# Fitting an antibody to a helical surface with a polar rim

A binder for this site on an HTH cro/C1-type domain-containing protein from Pseudomonadota faced a mixed chemical problem. Exposed leucine, isoleucine and alanine lay along a helix, close to glutamines, serines and a lysine. The antibody had to cover the nonpolar patch while offering partners to any polar groups it shielded from water.

Target sequence: MSSHQALVTPSQLGLILQATRKTHSLSQAALAKRIGLSQSRVSQLEQHAEELSVGQLLAWCAALDLQLAIGTRDGSADAQRFTEW

Starting antibody Fv: VH: EVQLVQSGAEVKKPGASVKVSCKASGYTSNIYVMHWVRQAPGQGLEWIGGILLFIGLTKYRQKFQGRVTMTADTSTSTVYMELSSLRSEDTAVYYCARVRFYKTSRGTAFVIDVWGQGTLVTVSS VL: DVQVTQSPSSLSASVGDRVTITCRSSQSLLDDNGKNELSWYLHKPGKAPQLLIYEASNRASGVPDRFSGSGSGTDFTLTISSLQPEDFATYYCMQKRYWPYTFGQGTKVEIK

Predicted structure:
Amino acid sequence: MSSHQALVTPSQLGLILQATRKTHSLSQAALAKRIGLSQSRVSQLEQHAEELSVGQLLAWCAALDLQLAIGTRDGSADAQRFTEW
Amino acid sequence: EVQLVQSGAEVKKPGASVKVSCKASGYTSNIYVMHWVRQAPGQGLEWIGGILLFIGLTKYRQKFQGRVTMTADTSTSTVYMELSSLRSEDTAVYYCARVRFYKTSRGTAFVIDVWGQGTLVTVSS
Amino acid sequence: DVQVTQSPSSLSASVGDRVTITCRSSQSLLDDNGKNELSWYLHKPGKAPQLLIYEASNRASGVPDRFSGSGSGTDFTLTISSLQPEDFATYYCMQKRYWPYTFGQGTKVEIK
Repeated sequence: MSSHQALVTPSQLGLILQATRKTHSLSQAALAKRIGLSQSRVSQLEQHAEELSVGQLLAWCAALDLQLAIGTRDGSADAQRFTEW
Repeated sequence: EVQLVQSGAEVKKPGASVKVSCKASGYTSNIYVMHWVRQAPGQGLEWIGGILLFIGLTKYRQKFQGRVTMTADTSTSTVYMELSSLRSEDTAVYYCARVRFYKTSRGTAFVIDVWGQGTLVTVSS
Repeated sequence: DVQVTQSPSSLSASVGDRVTITCRSSQSLLDDNGKNELSWYLHKPGKAPQLLIYEASNRASGVPDRFSGSGSGTDFTLTISSLQPEDFATYYCMQKRYWPYTFGQGTKVEIK
């Protein structure tokens, strides 16, 4: 059973990618080989996920059996804030 | 100053199941990794498994695979560990423990740091 | 499973003594970034375990500086430079480089 959560920050994304890689028993070097990066680049991107390209993120998620989803935000809470700023 | 509060002691018969809860209170972060560790009488600490609450990904020690289920209710900040087909050797104090993230010059350390008070589960006929 | 073996299994000491506990892992705990994935915990009966040292040598927040950790790869040491009355407890090392996470068997530090 999969679950989806809203990502808020690049730091949150980096932690999730790192934790998921560890859960799969993958070293940074092993993941790097799978997605065509160096180990040092994987290490850097786990710390600075804002530097990920969309292509890298998709390849990374595929390697870790993660799914990205895009949806509209819940309008009941956030629509008021946008119109009142 | 996160605190973890676990459900109370349980007495169970062999073959039954137990579900222990662990509720986080205080300042909560947006990433939650929770582990479960037990200590049987006269024994050391034994890791059971963990859950990455954000996506519900679990990892269990092989000896518990098929008997343990870890779940989370993010709306109540509560993690559950259910252990089935209980045996007398499952008598132990069960702890939940949360990972704290420590930033270092070499990256982020995932450290089991904050522990619940423990839940005694006694399995006897 | 990666075995983590502590030595000694128990020891008796007096307040003020220097105490050294070793932890040996069956596999290197050094990760790709040069970090040793080994922690030390203190545990007293009836209380939750308390983190002392993470990544072999980093003192956790609020832990007195009489506690120090050293070592790399497979061999690690916890040192208590001057034992205090509150330090009589059982100490555990734990490795988290490989699944499943494993603890040492514990070292009981008793009052002499």

All the structures and outcomes described here were computed, and none was measured. Residues are numbered sequentially along each chain, without an antibody numbering scheme. The starting Fv served as the first lead.

## 1. Light-chain N33->D and W99->M

With light-chain N33->D and W99->M, the mutant was predicted to outperform the starting antibody. W99 had rested against target K22 and T23 and hydrogen-bonded to the K22 backbone. The slimmer methionine stayed on T23, while its own backbone bonded to target S25. D33 gave up the asparagine's hydrogen bonds to target Q28 and S43, and the pose shifted, leaving the source of the gain unclear. Both swaps were carried forward.

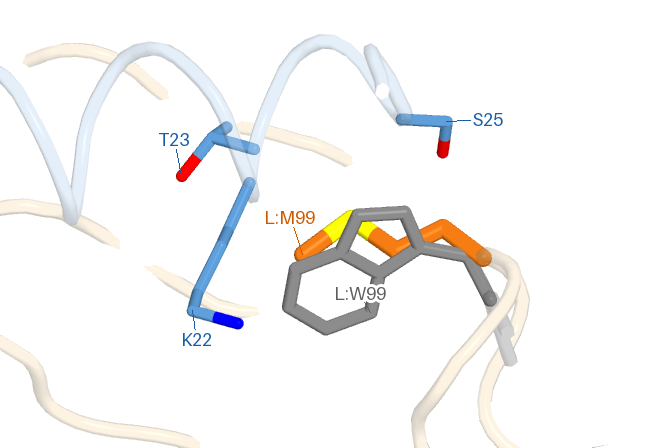
Light-chain W99->M is shown with the old side chain gray, the new one orange, and target K22, T23 and S25 blue. Throughout, dashed lines are the polar contacts of just the one model drawn; the discussion ignores those that don't recur across predictions.

## 2. Light-chain D33->N and M99->L

The computed verdict on light-chain D33->N with M99->L was reduced binding. N33 regained a hydrogen bond to target S43, but L99 only grazed target K22 and T23 and lacked the backbone bond to S25. The shifted pose also brought light-chain K96 near target K22, where the two positive charges may have repelled each other. The current lead stayed.

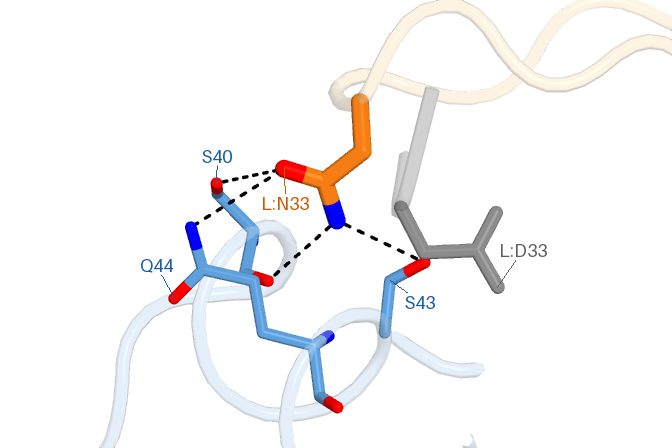
Light-chain D33->N appears near target S40, S43 and Q44, with the old binder laid onto the new pose.

## 3. Light-chain D31->H and D32->N

What light-chain D31->H and D32->N did to predicted binding was reduce it sharply. In the current lead, D32 hydrogen-bonded to the backbone of target Q28 and A29, while D31 brushed target K22. The mutant could not be placed reliably. Carboxylates accept hydrogen bonds well from backbone NH groups, so neutralizing D32 was a plausible cause, though both acids went together. Neither swap was kept.

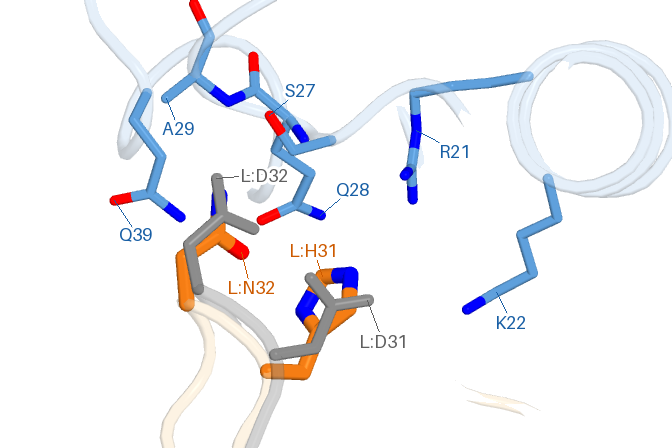
Light-chain D31->H and D32->N are overlaid on the earlier pose near target K22, Q28, A29 and Q39.

## 4. Heavy-chain L57->F and F101->Y

The mutant with heavy-chain L57->F and F101->Y behaved in the model as a compromised binder. L57 had leaned on target T23, whereas the larger ring reached T20, H24, D65 and L66. Y101 kept the phenylalanine's contact with target L15. The pose moved and heavy-chain F54 lost target L7, suggesting that new packing came at the expense of the existing fit. The current lead was retained.

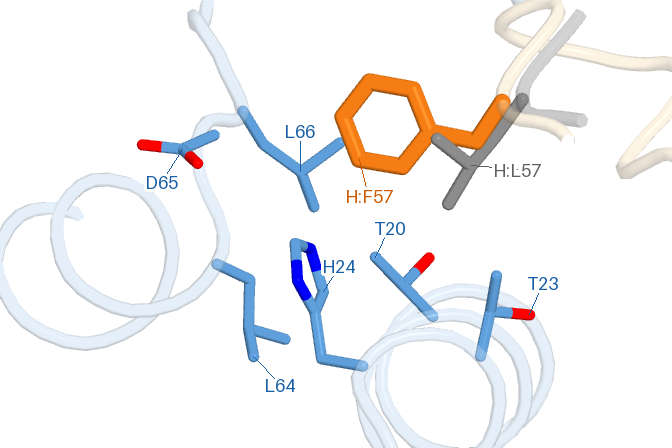
Heavy-chain L57->F is drawn among target T20, T23, H24, D65 and L66.

## 5. Heavy-chain G56->S and light-chain M99->G

With heavy-chain G56->S and light-chain M99->G, the mutant roughly matched the current lead in predicted binding. Position 56 made no lasting target contact in either form. G99 lost the packing on target T23 but preserved the backbone bond to S25. In the shifted pose, heavy-chain I31, I55 and K59 picked up target I16, T20 and T23, respectively, perhaps compensating for the missing side chain. The swaps were not adopted.

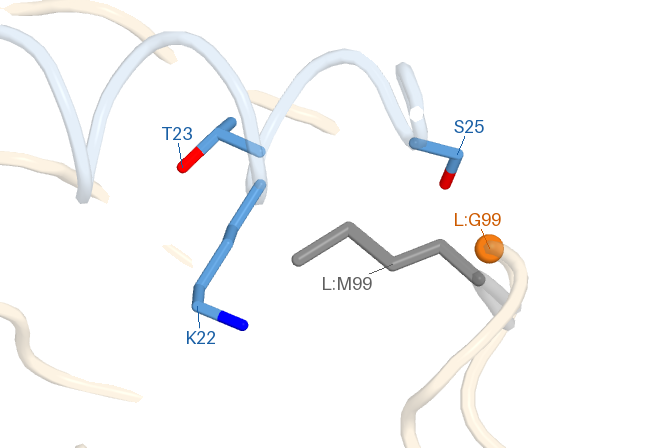
Light-chain M99->G is shown beside target K22, T23 and S25.

## 6. Heavy-chain L52->E and I55->R

For heavy-chain L52->E with I55->R, the predicted verdict was greatly reduced binding. In CDR-H2, L52 had covered target A19 and T20, and I55 had lightly touched T20 and L66. No dependable pose emerged for the mutant. Charged side chains would probably have had to shed water against this uncharged patch with little in return. Both swaps were dropped.

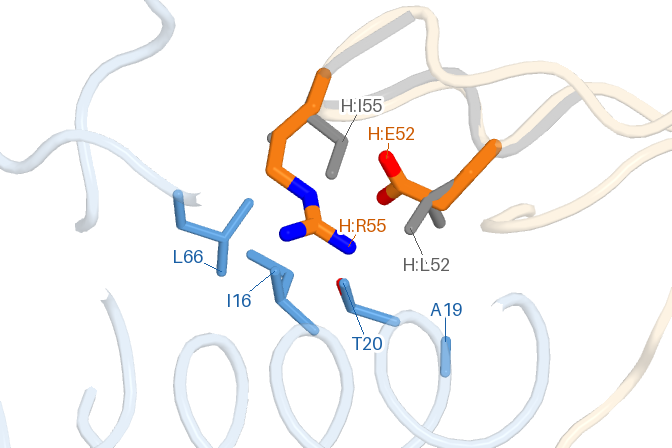
Heavy-chain L52->E and I55->R are laid onto the earlier pose beside target I16, A19, T20 and L66.

## 7. Heavy-chain T108->L and light-chain D33->H

The modelled effect of heavy-chain T108->L and light-chain D33->H was to reduce binding severely. T108 had sat against target L15, and D33 had skimmed target Q28 and Q39. Both replacements were bulkier and might have crowded the polar rim, but without a trustworthy pose, the contacts could not settle this. The current lead stood.

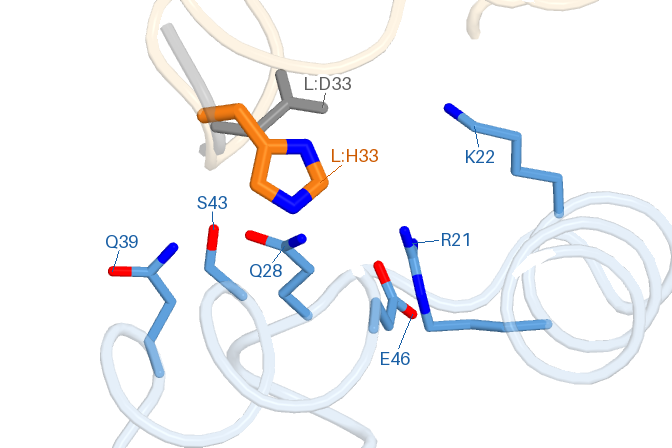
Light-chain D33->H is superimposed on the earlier pose near target Q28, Q39, S43 and E46.

## 8. Heavy-chain T108->N and light-chain K96->D

The mutant carrying heavy-chain T108->N and light-chain K96->D behaved as an improved binder in the prediction. N108 kept the threonine's contact with target L15 and added side-chain and backbone hydrogen bonds to Q18. K96 had lacked a steady partner, whereas D96 bonded through its backbone to target K22.

An amide suits glutamine because each can donate and accept hydrogen bonds, and an acid probably suited the nearby lysine. Heavy-chain Y32 also gained packing on target L15, and light-chain D33 bonded to target Q39. The swaps shared the credit and entered the current lead.

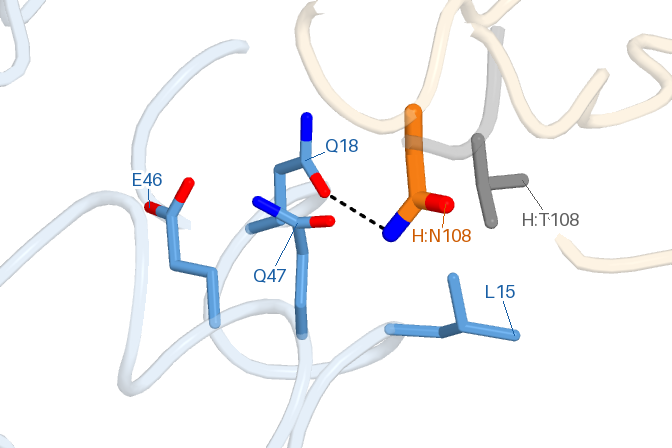
Heavy-chain T108->N appears with target L15, Q18, E46 and Q47.

## 9. Heavy-chain K59->R and G107->E

Against heavy-chain K59->R with G107->E, the current lead was predicted to be much the better binder. K59 had scarcely reached target T23, while arginine packed there and hydrogen-bonded to its backbone and to H24. E107, like glycine, only brushed target Q47. However, heavy-chain Y32 lost target L15, and the backbone bonds from heavy-chain N108 and light-chain D96 disappeared. These losses may have outweighed the local gain, and neither swap was kept.

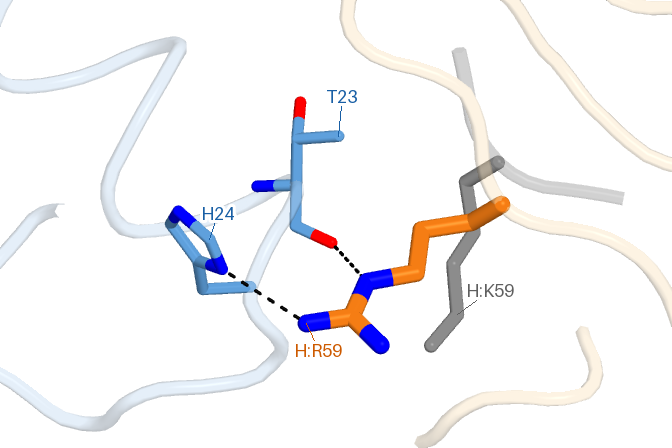
Heavy-chain K59->R is drawn beside target T23 and H24.

## 10. Heavy-chain L52->I and light-chain D33->N

The computed verdict on heavy-chain L52->I with light-chain D33->N was improved binding. Isoleucine, which branches closer to the backbone, retained target A19 and T20 and added T23. N33 bonded to target Q28, Q39 and S43, just as D33 had in the current lead. Heavy-chain I55, L57 and K59 gained packing on target I16, T20 and T23, respectively. This suggested a snugger CDR-H2, although neither swap was tested alone. Both were carried forward.

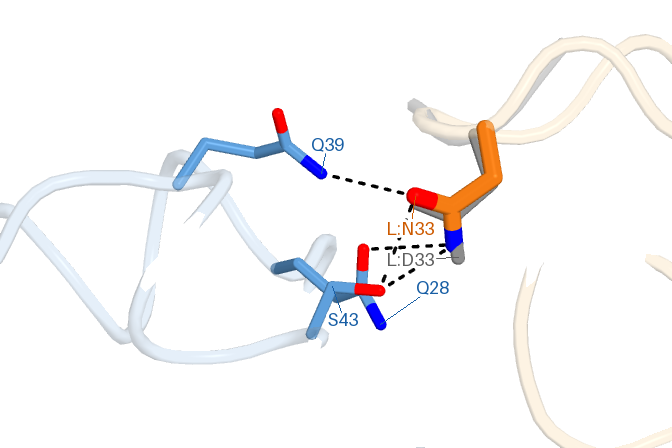
Light-chain D33->N is shown with target Q28, Q39 and S43.

## 11. Heavy-chain Y32->W and N108->Y

What heavy-chain Y32->W and N108->Y did to predicted binding was reduce it. W32 covered target Q12 and L15, as tyrosine had. Y108 still lay against target L15 and Q18 but lost the asparagine's hydrogen bonds to Q18 and the E46 backbone. Heavy-chain T104 also lost its backbone bond to target Q47, so the ring may have disturbed the polar contacts of CDR-H3. The current lead stayed.

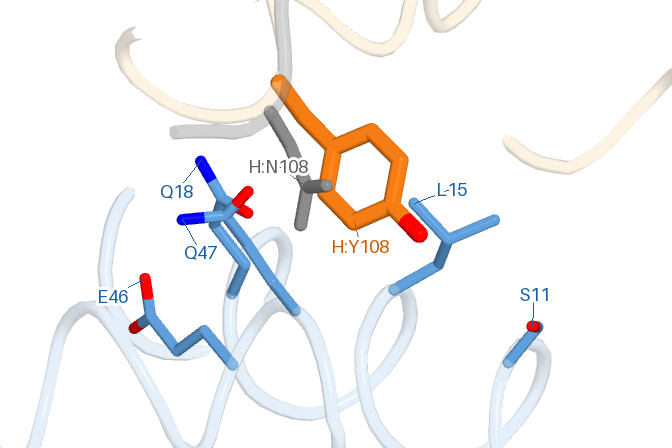
Heavy-chain N108->Y appears among target L15, Q18, E46 and Q47.

## 12. Heavy-chain F101->D and light-chain E37->R

With heavy-chain F101->D and light-chain E37->R, the mutant behaved in the model as a badly compromised binder. F101 had covered target L15, and E37 had formed a salt bridge with target K22. No reliable pose was found. One swap put a charge where a nonpolar contact had been, and the other made the lysine's partner positive, so either could have been responsible. Both were discarded.

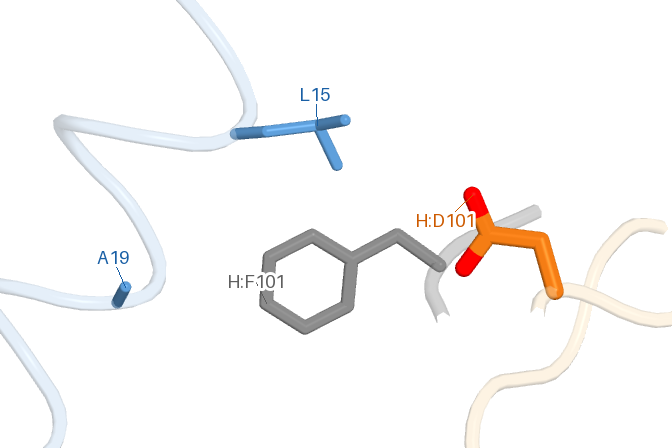
Heavy-chain F101->D is overlaid on the earlier pose beside target L15 and A19.

## 13. Heavy-chain K59->T and N108->Y

Compared with heavy-chain K59->T plus N108->Y, the current lead remained the better predicted binder. The shorter T59 hardly reached target T23, where lysine had packed. Y108 touched target L15, Q18 and Q47 and made a backbone bond to Q18, but the asparagine's side-chain bonds were gone. Light-chain D32 also lost its bond to the target Q28 backbone. This second setback with Y108 hinted that the ring fitted poorly, and neither swap was kept.

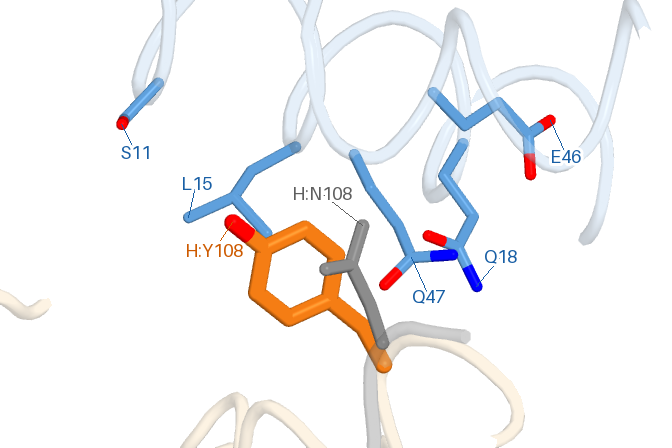
Heavy-chain N108->Y is drawn with target S11, L15, Q18, E46 and Q47.

## 14. Heavy-chain I52->L and F110->L

The modelled verdict on heavy-chain I52->L with F110->L was essentially unchanged binding. L52 kept target A19 and T20 but gave up T23, while L110 kept target Q18 but gave up K22. Light-chain Y101 gained packing on that lysine, and heavy-chain N108 bonded to target Q47, which may have balanced the losses. The current lead was left as it was.

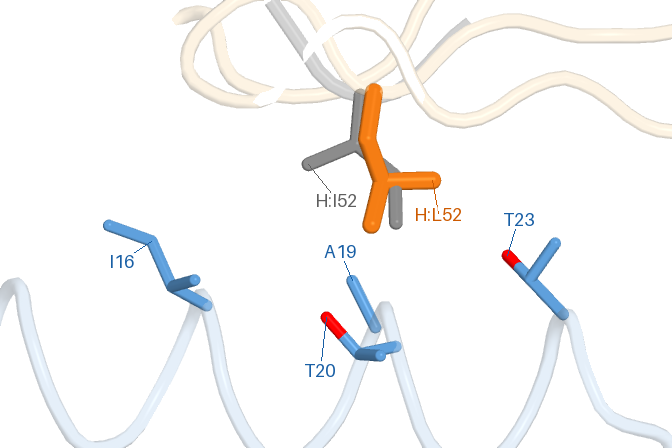
Heavy-chain I52->L is shown near target I16, A19, T20 and T23.

## 15. Heavy-chain I52->M and K59->T

The predicted effect of heavy-chain I52->M and K59->T was to reduce binding greatly. M52 held target A19 and T20 but lost T23, and T59 retained only a trace of the lysine's contact with that same residue. Loosening two contacts on one threonine may have mattered, but these modest changes did not explain the size of the drop. The swaps were set aside.

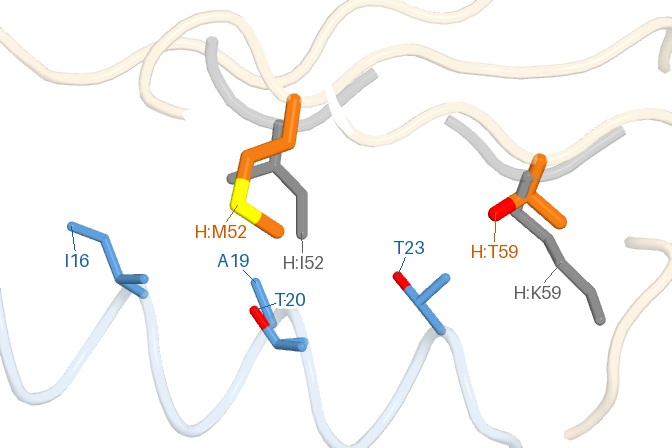
Heavy-chain I52->M and K59->T appear beside target I16, A19, T20 and T23.

## 16. Heavy-chain F101->L and F110->L

The mutant with heavy-chain F101->L and F110->L behaved in the prediction as a binder about equivalent to the current lead. L101 still covered target L15. L110 lay against target L15, Q18 and A19, where the ring had met Q18 and K22. Nonpolar bulk apparently sufficed without aromatic rings, even though heavy-chain N108 lost its packing on target L15 and its bond to Q18. Neither swap was carried forward.

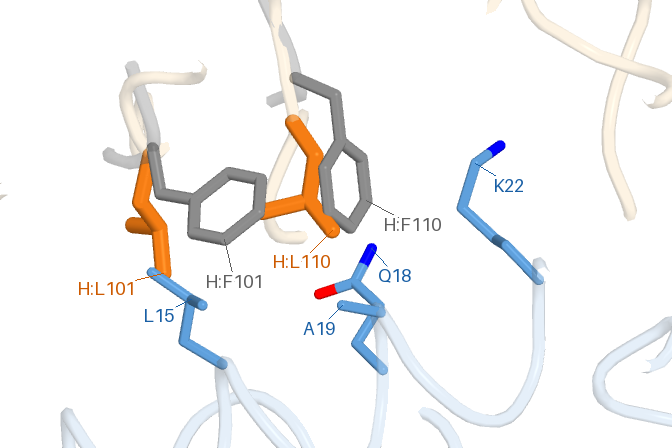
Heavy-chain F101->L and F110->L are drawn with target L15, Q18, A19 and K22.

## 17. Heavy-chain I52->V and N108->E

Against heavy-chain I52->V with N108->E, the current lead was expected to bind far better. The smaller valine kept target A19 and T23 but lost T20. E108 bonded to target Q18 and touched Q47, yet lost L15 and the bond to the E46 backbone. A carboxylate cannot donate to a backbone carbonyl as an amide can, which may have contributed alongside the thinner packing. Neither swap was kept.

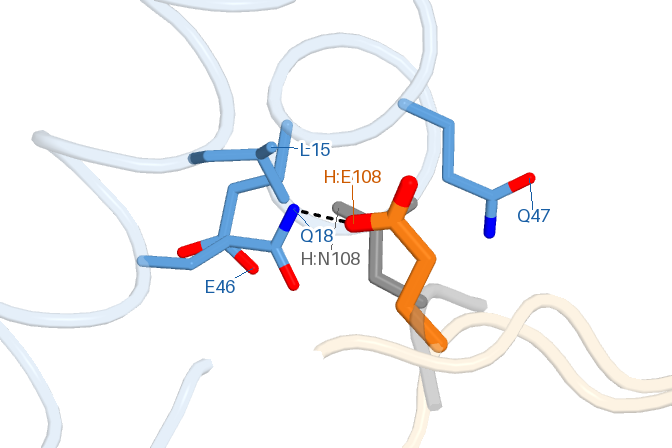
Heavy-chain N108->E is shown among target L15, Q18, E46 and Q47.

## The resulting design and what the predictions favored

Mutant 10 ranked best overall, with predicted binding far better than that of the starting antibody. It carried heavy-chain L52->I and T108->N and light-chain K96->D and W99->M, while light-chain position 33 had returned to asparagine.

Final sequence: VH: EVQLVQSGAEVKKPGASVKVSCKASGYTSNIYVMHWVRQAPGQGLEWIGGIILFIGLTKYRQKFQGRVTMTADTSTSTVYMELSSLRSEDTAVYYCARVRFYKTSRGNAFVIDVWGQGTLVTVSS VL: DVQVTQSPSSLSASVGDRVTITCRSSQSLLDDNGKNELSWYLHKPGKAPQLLIYEASNRASGVPDRFSGSGSGTDFTLTISSLQPEDFATYYCMQDRYMPYTFGQGTKVEIK

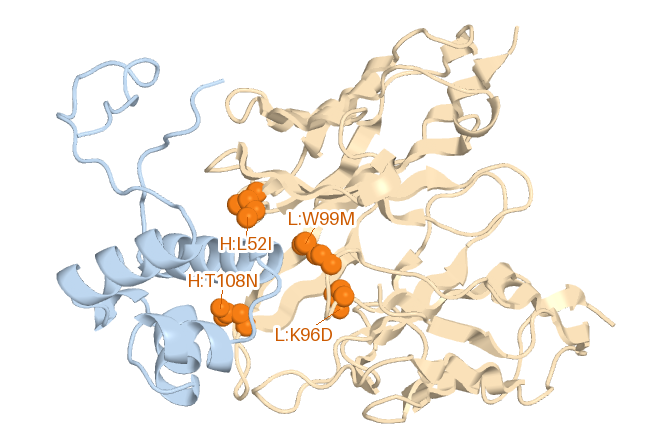
The whole final complex is shown with the target pale blue, the binder pale orange, and side chains that differ from the start as orange spheres.

Over the target helix from Q12 to T23, the predictions favored largely nonpolar cover from heavy-chain Y32, I52, F54, I55, L57, F101 and F110. Isoleucine or leucine served at heavy-chain 52, and phenylalanine or leucine at 101 and 110.

Around the rim, they favored compact polar side chains: heavy-chain N108 by target Q18 and E46, light-chain D32 at the backbone of target Q28 and A29, and asparagine or aspartate at light-chain 33. Target K22 was best accommodated with acidic neighbors, light-chain E37 and D96. Light-chain 99 did not appear to need a large ring.

Because swaps came in pairs, the warnings about single positions remained inferences. The predictions argued against putting charges on the nonpolar patch, placing positive residues near target K22, or removing the acids at light-chain 31 and 32. In the heavy chain, they also disfavored mutants with methionine or valine at 52, a replacement for K59, or a bulky or acidic side chain at 108.